Interviewer: The target is a bacterial antibiotic biosynthesis monooxygenase: MTFIVNTAWKHDSSIDWEKMQNGLNEVMSKSVPGCSVQWFEIDEHTHGSVATFPNKAAYDEMTNLRNNHRKEATDSGIKMIYEVIGHLKAEGKS

The starting nanobody, numbered sequentially along its chain: QVQLQESGGGLVQAGGSLRLSCATSTHLSDILRAAWFRQAPGKEREFVAVLYFFSGITDYANSVKNRFTISRDNAKNTVYLQMNSLKPEDTAVYYCAARSLSNSPDSRDPFPNWGQGTQVTVSS

Computed backbone of the complex, before any changes:
């Protein structure tokens, strides 16, 4: 059952998307198969994230990696605004 | 445990430049943050620079801002400190420090891993 995590983050400094992409690539290289992460710009100092996991077990397996990276983000001035989590129940395609 | 080894210290004239290297025993993809500290004789160890690997964010002590640059080279598993416009006041033993994925995320120690240090001496 697909698991979806949506977060948003406030940055003390304006976002450097090249550095952000590099960091994301490193995290994804250590992620379990079948996970995806998309980051989007809300404004110069705010980004959003949609992460998709194939099941809750995949989400749980990544707990230490997730907690480590969230601690590093927070300590470097990138602080979570909100988190919502749920199961995929409907999707559309045109 | 991550092992850290500094190199590149030495004697340099005021106004000169020097690059310190910190070799890591593990792939840099396992490092979460790296920093340089320094300690002059009779003084407490002080923060110099930090690099947060995930975000790429850097920060510096006010006394070295715009003169020193922290960086990394993943291919060489090495963190650098480029020091420009050196002053006699920069004379110290410089230490590399890091936090890695092998360290507990619940740890209160921001830098559990330390090198042995390298001497930098800036002559007038």

Designer: All structures and binding effects here are computed predictions rather than measurements.

Interviewer: Evaluate the effect of the binder changes S55G and R99Y on affinity.

Designer: Predicted affinity drops sharply. Originally, Ser55 in CDR2 hydrogen-bonds to the target's Ser76, while Arg99 in CDR3 lies against its Lys71 and forms a salt bridge with Glu72. Glycine lacks the hydroxyl and tyrosine the charge, but with no reliable pose for the variant, neither can be singled out.

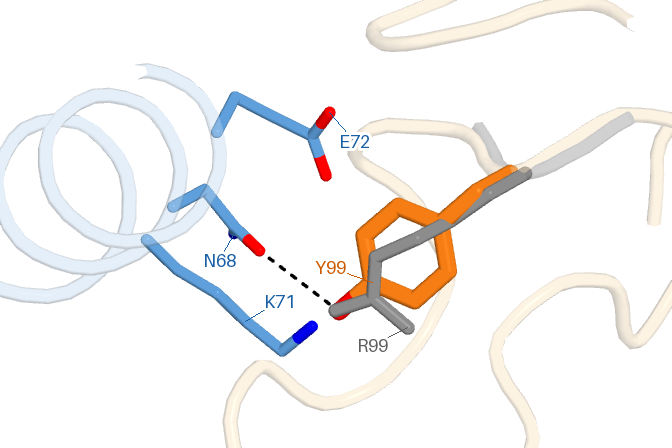
R99Y near target Asn68, Lys71 and Glu72, with the old side chain gray, the new one orange and target residues blue. These views use one predicted model apiece and draw its polar contacts as dashes; the text counts only contacts that most of the models share.

Interviewer: Before I order R33Q, does it hurt binding?

Designer: Yes, predicted binding suffers badly. Arg33 in CDR1 forms salt bridges with the target's Glu72 and Asp75, despite the like charge of nearby Lys71. The variant's placement is uncertain, but neutral glutamine presumably cannot replace those attractions.

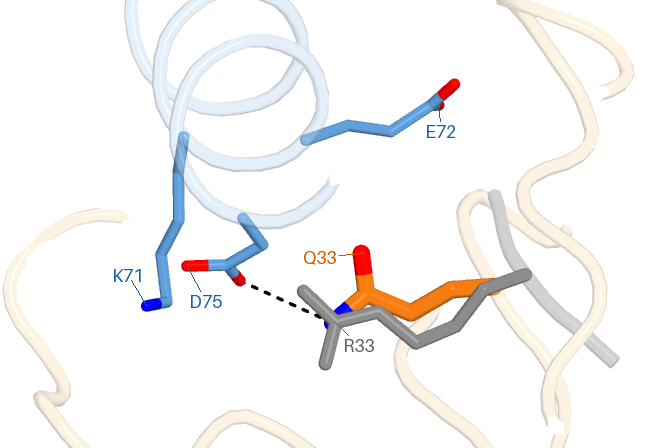
R33Q near target Lys71, Glu72 and Asp75.

Interviewer: Would P105L make a stronger or weaker candidate?

Designer: Much weaker, the prediction suggests. Pro105 in CDR3 rests against the target's Asn68. No dependable pose emerges with leucine, and that small contact doesn't explain so large a loss.

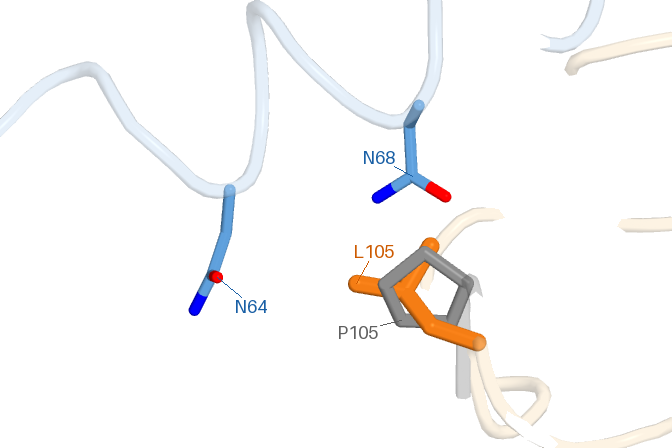
P105L near target Asn64 and Asn68.

Interviewer: What do G56D and L101P do to affinity?

Designer: Computed affinity falls steeply, with no trustworthy pose. Gly56 in CDR2 hydrogen-bonds through its backbone to the target's Lys19, and Leu101 in CDR3 contacts its Lys30, Leu65 and Asn68. Both changes restrict backbone geometry, so either might distort its loop.

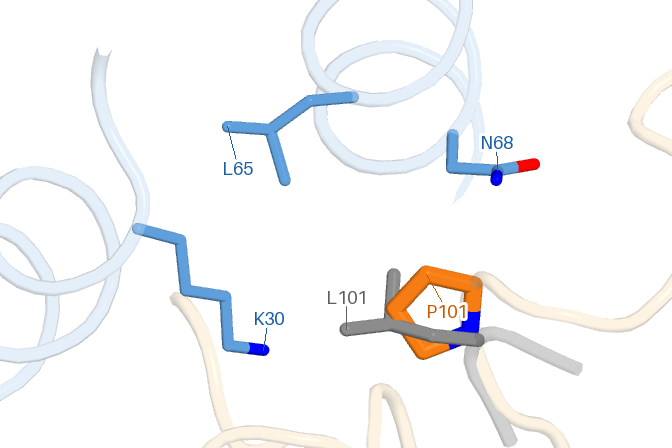
L101P near target Lys30, Leu65 and Asn68.

Interviewer: Before L32R and F54L go on the order sheet, do they hurt binding?

Designer: Yes, severely in the prediction. Leu32 in CDR1 sits against the target's Asn68 and Glu72, and Phe54 in CDR2 against its Gly23, Val27, Trp39 and His69. The added charge or the lost ring could be responsible, but the variant cannot be placed reliably. The start remains the running best.

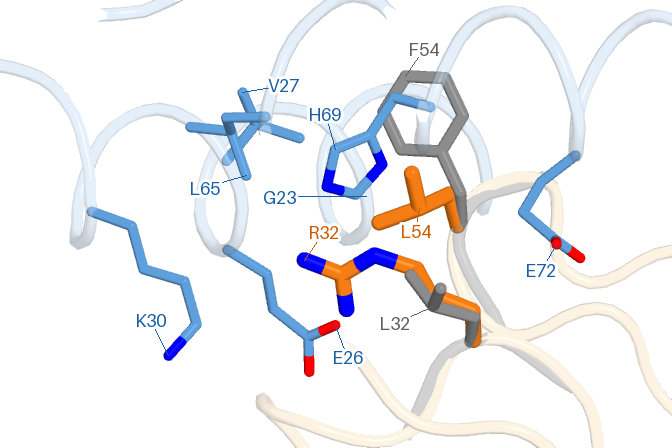
F54L and L32R, laid onto the earlier design's pose, near target Val27, Lys30, His69 and Glu72.

Interviewer: Is S55Y a stronger or weaker candidate?

Designer: Stronger, by prediction. Serine's hydrogen bond to the target's Ser76 gives way to a ring nestled among its Met20, Trp39, Ala73 and Ile78. Covering this hydrophobic patch apparently outweighs losing that bond and two salt bridges, binder Asp30 to target Lys30 and binder Arg99 to target Glu72. S55Y joins the running best.

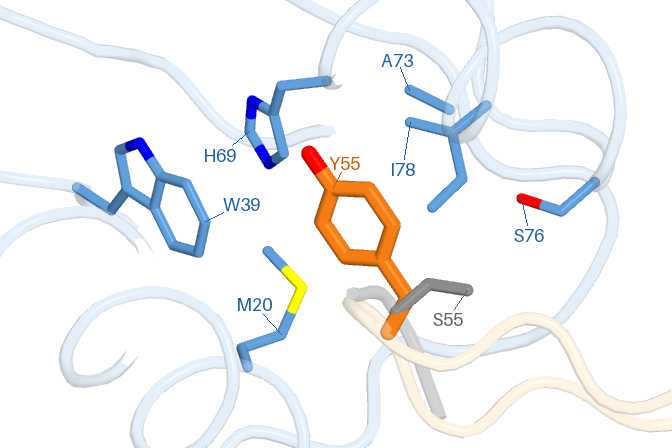
S55Y near target Met20, Trp39, Ala73 and Ile78.

Interviewer: Evaluate I57R together with N103D.

Designer: Predicted affinity increases. Ile57 in CDR2 lies against the target's Ser76 and Ile78. Arginine keeps those contacts and adds a salt bridge to Asp12 and hydrogen bonds to Ser13 and the Ser76 backbone. In CDR3, Asn103 has no lasting contact, and aspartate only grazes the target's Asn68. Binder Arg99 also regains its salt bridge. Arginine looks the likelier contributor, though this trial cannot separate the two. Both are carried forward.

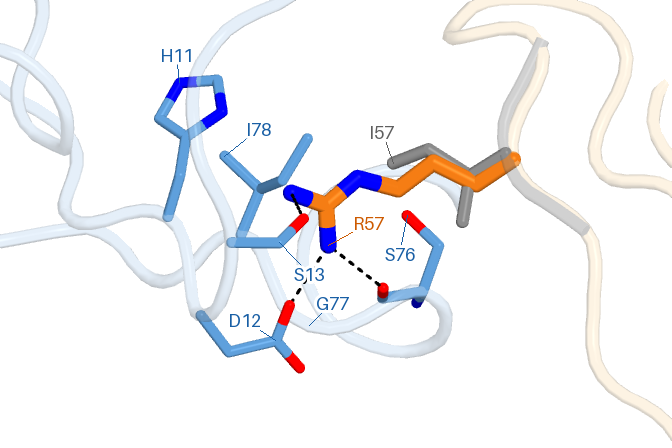
I57R near target Asp12, Ser13, Ser76 and Ile78.

Interviewer: Before I order F54W, does it hurt binding?

Designer: No, it is predicted to help. Tryptophan keeps phenylalanine's contacts with the target's Val27 and His69, leaves Gly23 and Trp39, and reaches Glu26, Leu65, Asn68 and Glu72. The broader ring seems to span these helical surfaces better. Binder Tyr55 also gains hydrogen bonds to target His69, and binder Asp30 recovers its salt bridge. The running best now includes F54W.

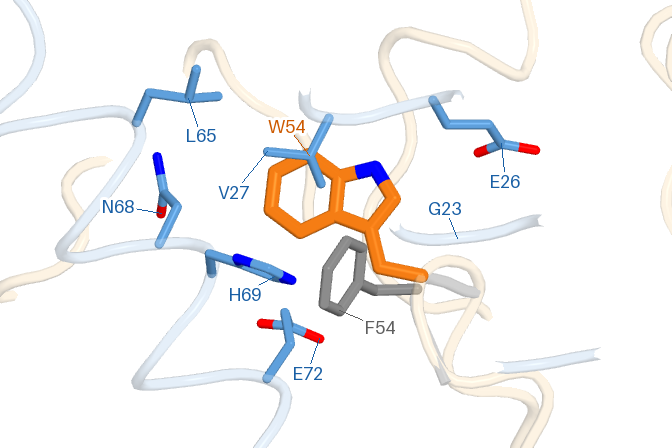
F54W near target Glu26, Val27, Leu65, Asn68, His69 and Glu72.

Interviewer: Would R57G be stronger or weaker?

Designer: Far weaker, as modelled. Glycine makes no lasting contact, giving up arginine's polar links to the target's Asp12, Ser13 and Ser76 and its packing against Ile78. Binder Arg72, in the framework, also loses its salt bridge to target Glu26. This suggests the side chain at 57 is a real anchor.

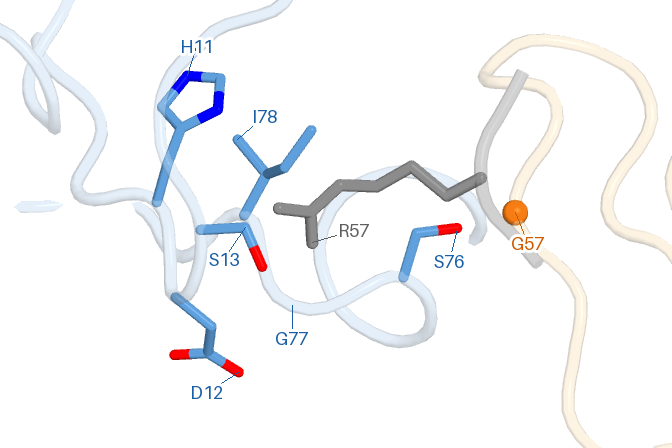
R57G near target Asp12, Ser13, Ser76 and Ile78.

Interviewer: How do L32H and R33K affect affinity?

Designer: Predicted affinity decreases greatly. Histidine keeps leucine's contact with the target's Asn68 but loses Glu72. Lysine pairs only with its Asp75, whereas arginine's broad charged tip engages Glu72 too. Both changes thus withdraw from Glu72, and their shares of the loss are unresolved.

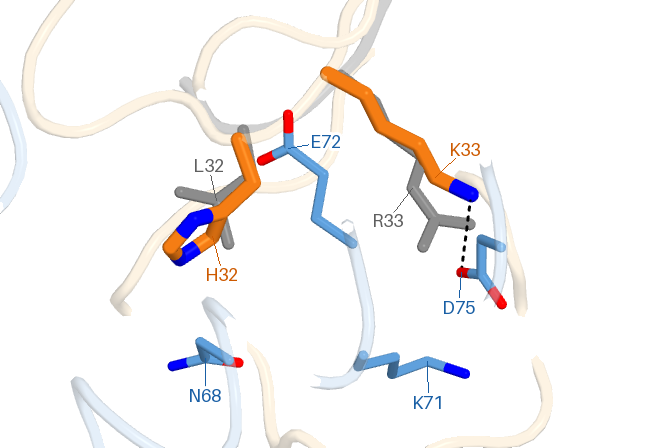
R33K and L32H near target Asn68, Lys71, Glu72 and Asp75.

Interviewer: If I order W54T with D103Q, does binding suffer?

Designer: Yes, in the prediction it does. Threonine hydrogen-bonds to the target's His69 but abandons the rest of tryptophan's footprint, and binder Tyr55 loses its hydrogen bonds to His69. Gln103 gains a backbone hydrogen bond to target Asn68, which aspartate only brushes. Lost packing is the likely cost, though the changes come together.

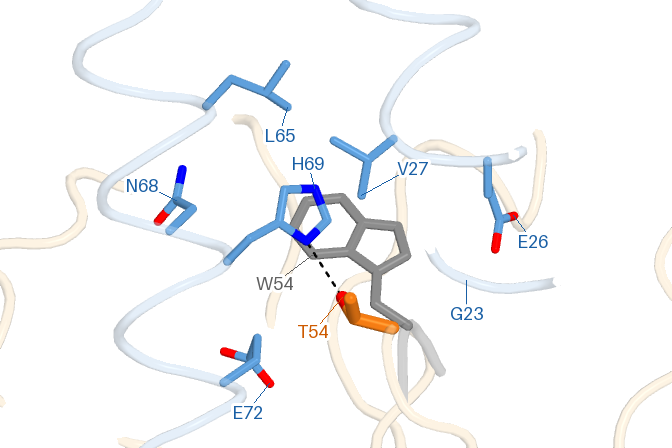
W54T near target Glu26, Val27, Leu65 and His69.

Interviewer: Is W54Y a stronger or weaker candidate?

Designer: Weaker, the prediction says. Tyrosine still meets the target's Glu26, Val27, His69 and Glu72 but misses Leu65 and Asn68, and the salt bridges from binder Asp30 and Arg72 disappear. Since phenylalanine also trails tryptophan, a single ring seems too small to make full use of this site.

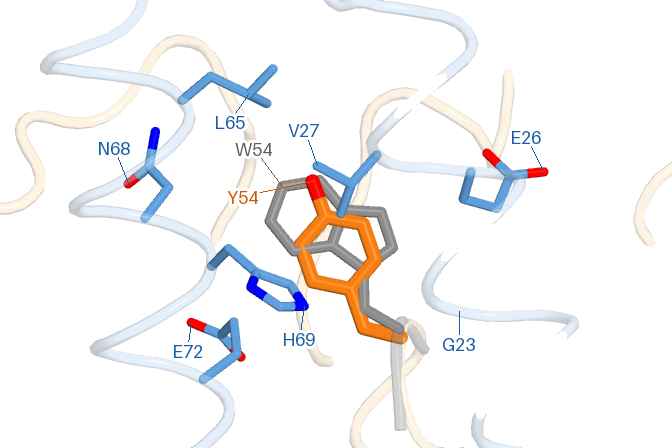
W54Y near target Val27, Leu65, Asn68 and His69.

Interviewer: Evaluate the effect of Y52H.

Designer: Computed affinity falls a long way. Tyr52 in CDR2 lies against the target's Asp75 and Ser76 and hydrogen-bonds to the Asp75 backbone. Histidine keeps the packing but bonds to Glu72 instead, while binder Tyr55 loses its bond to the target's His69 backbone. Tyrosine's reach may help position the whole loop.

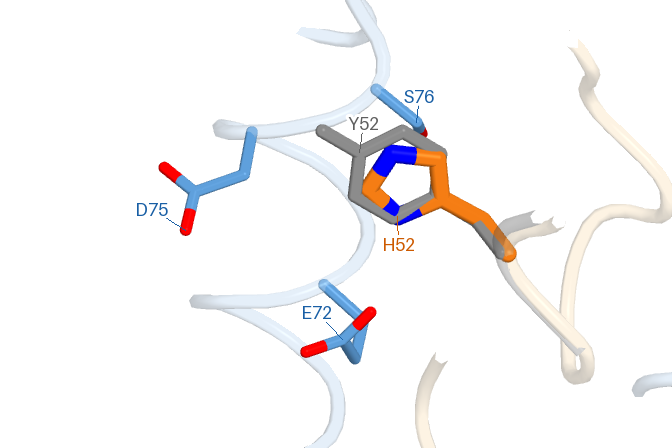
Y52H near target Glu72, Asp75 and Ser76.

Interviewer: Before R33H goes on the order sheet, does it hurt binding?

Designer: Yes, predicted binding suffers. Histidine touches and hydrogen-bonds to the target's Glu72, but both of arginine's salt bridges vanish, and binder Pro105 loses contact with target Asn67 and Asn68. Escaping the repulsion from target Lys71 apparently doesn't compensate. As with glutamine, a largely neutral side chain seems a poor match for two acids.

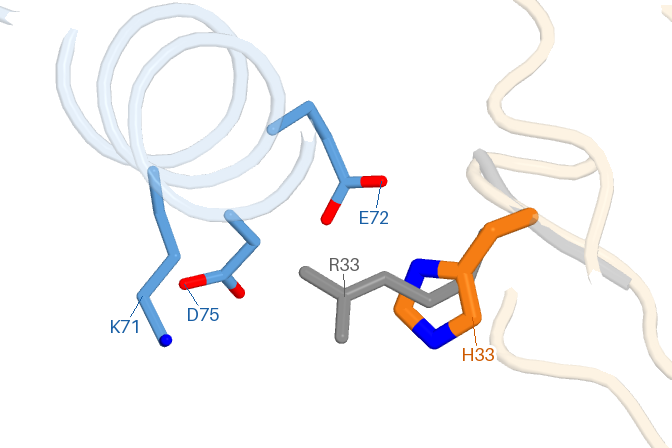
R33H near target Lys71, Glu72 and Asp75.

Interviewer: Would Y55S be stronger or weaker?

Designer: Much weaker, by prediction. Serine recovers its hydrogen bond to the target's Ser76 but surrenders tyrosine's bonds to His69 and its packing against Met20, His69, Glu72, Ala73 and Ile78. One small polar contact seems a poor exchange for filling that space.

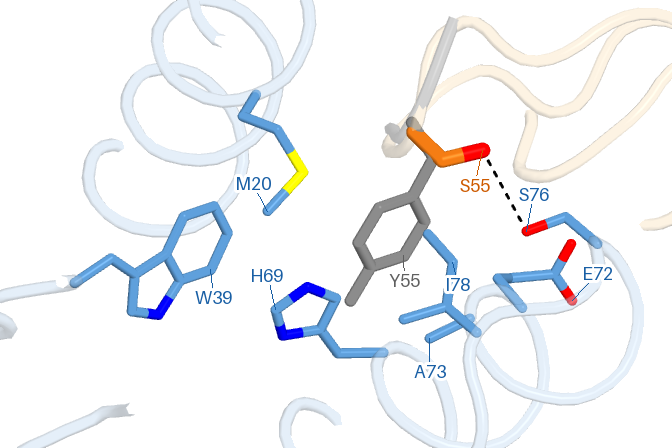
Y55S near target Met20, His69, Ala73, Ser76 and Ile78.

Interviewer: What is the effect of Y52T with R57N?

Designer: Predicted affinity drops heavily. Thr52 only skims the target's Glu72, leaving Asp75 and Ser76. Asn57 scarcely reaches its Lys19 and Ser76, and arginine's links to Asp12 and Ser13 are gone. Both replacements look too short, and either could account for much of the loss.

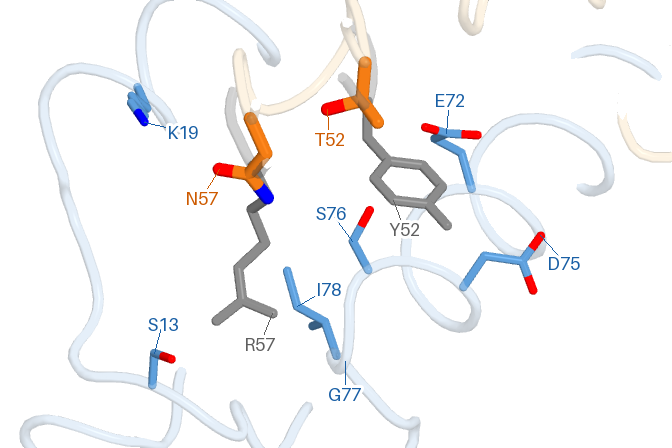
R57N and Y52T near target Ser13, Lys19, Glu72, Asp75 and Ser76.

Interviewer: Before I order P105F, does it hurt binding?

Designer: No, it is predicted to be essentially neutral. Phenylalanine keeps proline's contacts with the target's Asn67 and Asn68 and adds Lys71, perhaps gaining little from such polar neighbors. So proline isn't indispensable here, although the contacts don't explain why leucine fares so badly in the starting design. The running best keeps Pro105.

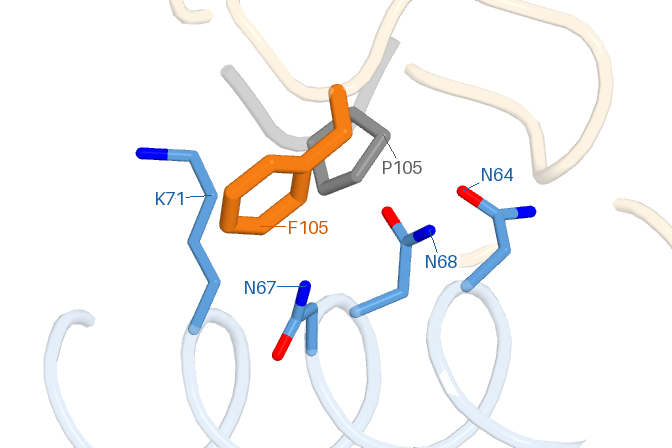
P105F near target Asn67, Asn68 and Lys71.

Interviewer: Would S29A with Y52S be stronger or weaker?

Designer: Far weaker, as computed. In CDR1, Ala29 preserves serine's backbone hydrogen bond to the target's Lys30. Ser52 bonds to its Ser76 but loses tyrosine's packing and the bond to the Asp75 backbone. Position 52 is the likelier cause, given the result with histidine, though S29A isn't tried alone.

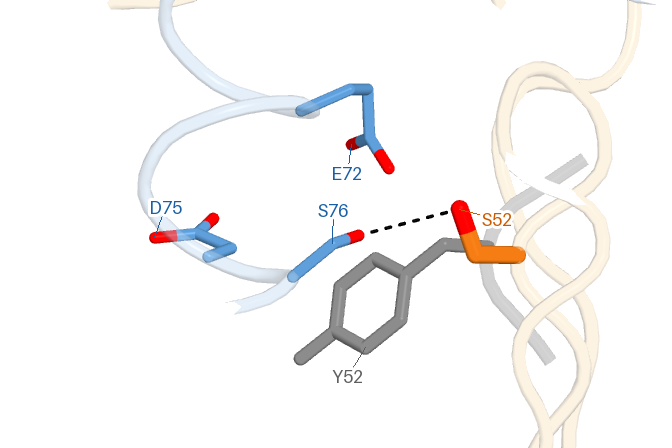
Y52S near target Glu72, Asp75 and Ser76.

Interviewer: Which design is best overall?

Designer: The one carrying F54W, S55Y, I57R and N103D, with a confidently modelled interface and much better predicted binding than the start: QVQLQESGGGLVQAGGSLRLSCATSTHLSDILRAAWFRQAPGKEREFVAVLYFWYGRTDYANSVKNRFTISRDNAKNTVYLQMNSLKPEDTAVYYCAARSLSDSPDSRDPFPNWGQGTQVTVSS

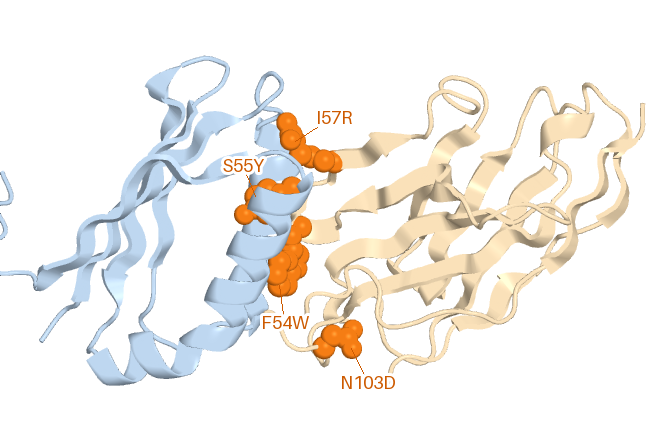
The whole final complex, with the target pale blue, the binder pale orange and side chains that differ from the start as orange spheres.

Interviewer: What does this target want from a binder?

Designer: The predictions favor an interface built around CDR2. Position 54 does best with tryptophan, spanning the target's Val27, Leu65 and His69. Position 55 favors tyrosine, whose ring covers target Met20, Ala73 and Ile78 while it hydrogen-bonds to His69. Tyrosine also suits 52, reaching the target's Asp75 backbone.

Two binder arginines meet acidic sites, Arg33 at the target's Glu72 and Asp75, and Arg57 at its Asp12. Length and hydrogen bonding appear to matter alongside charge.

Binder Leu32, Gly56, Arg99 and Leu101 are prudent to keep, though each is changed only in a pair. Any benefit from Asp103 is unproven, and 105 accepts phenylalanine without gain. Above all, the predictions argue against shrinking the side chains at 52, 54, 55 and 57 or removing the positive charge at 33.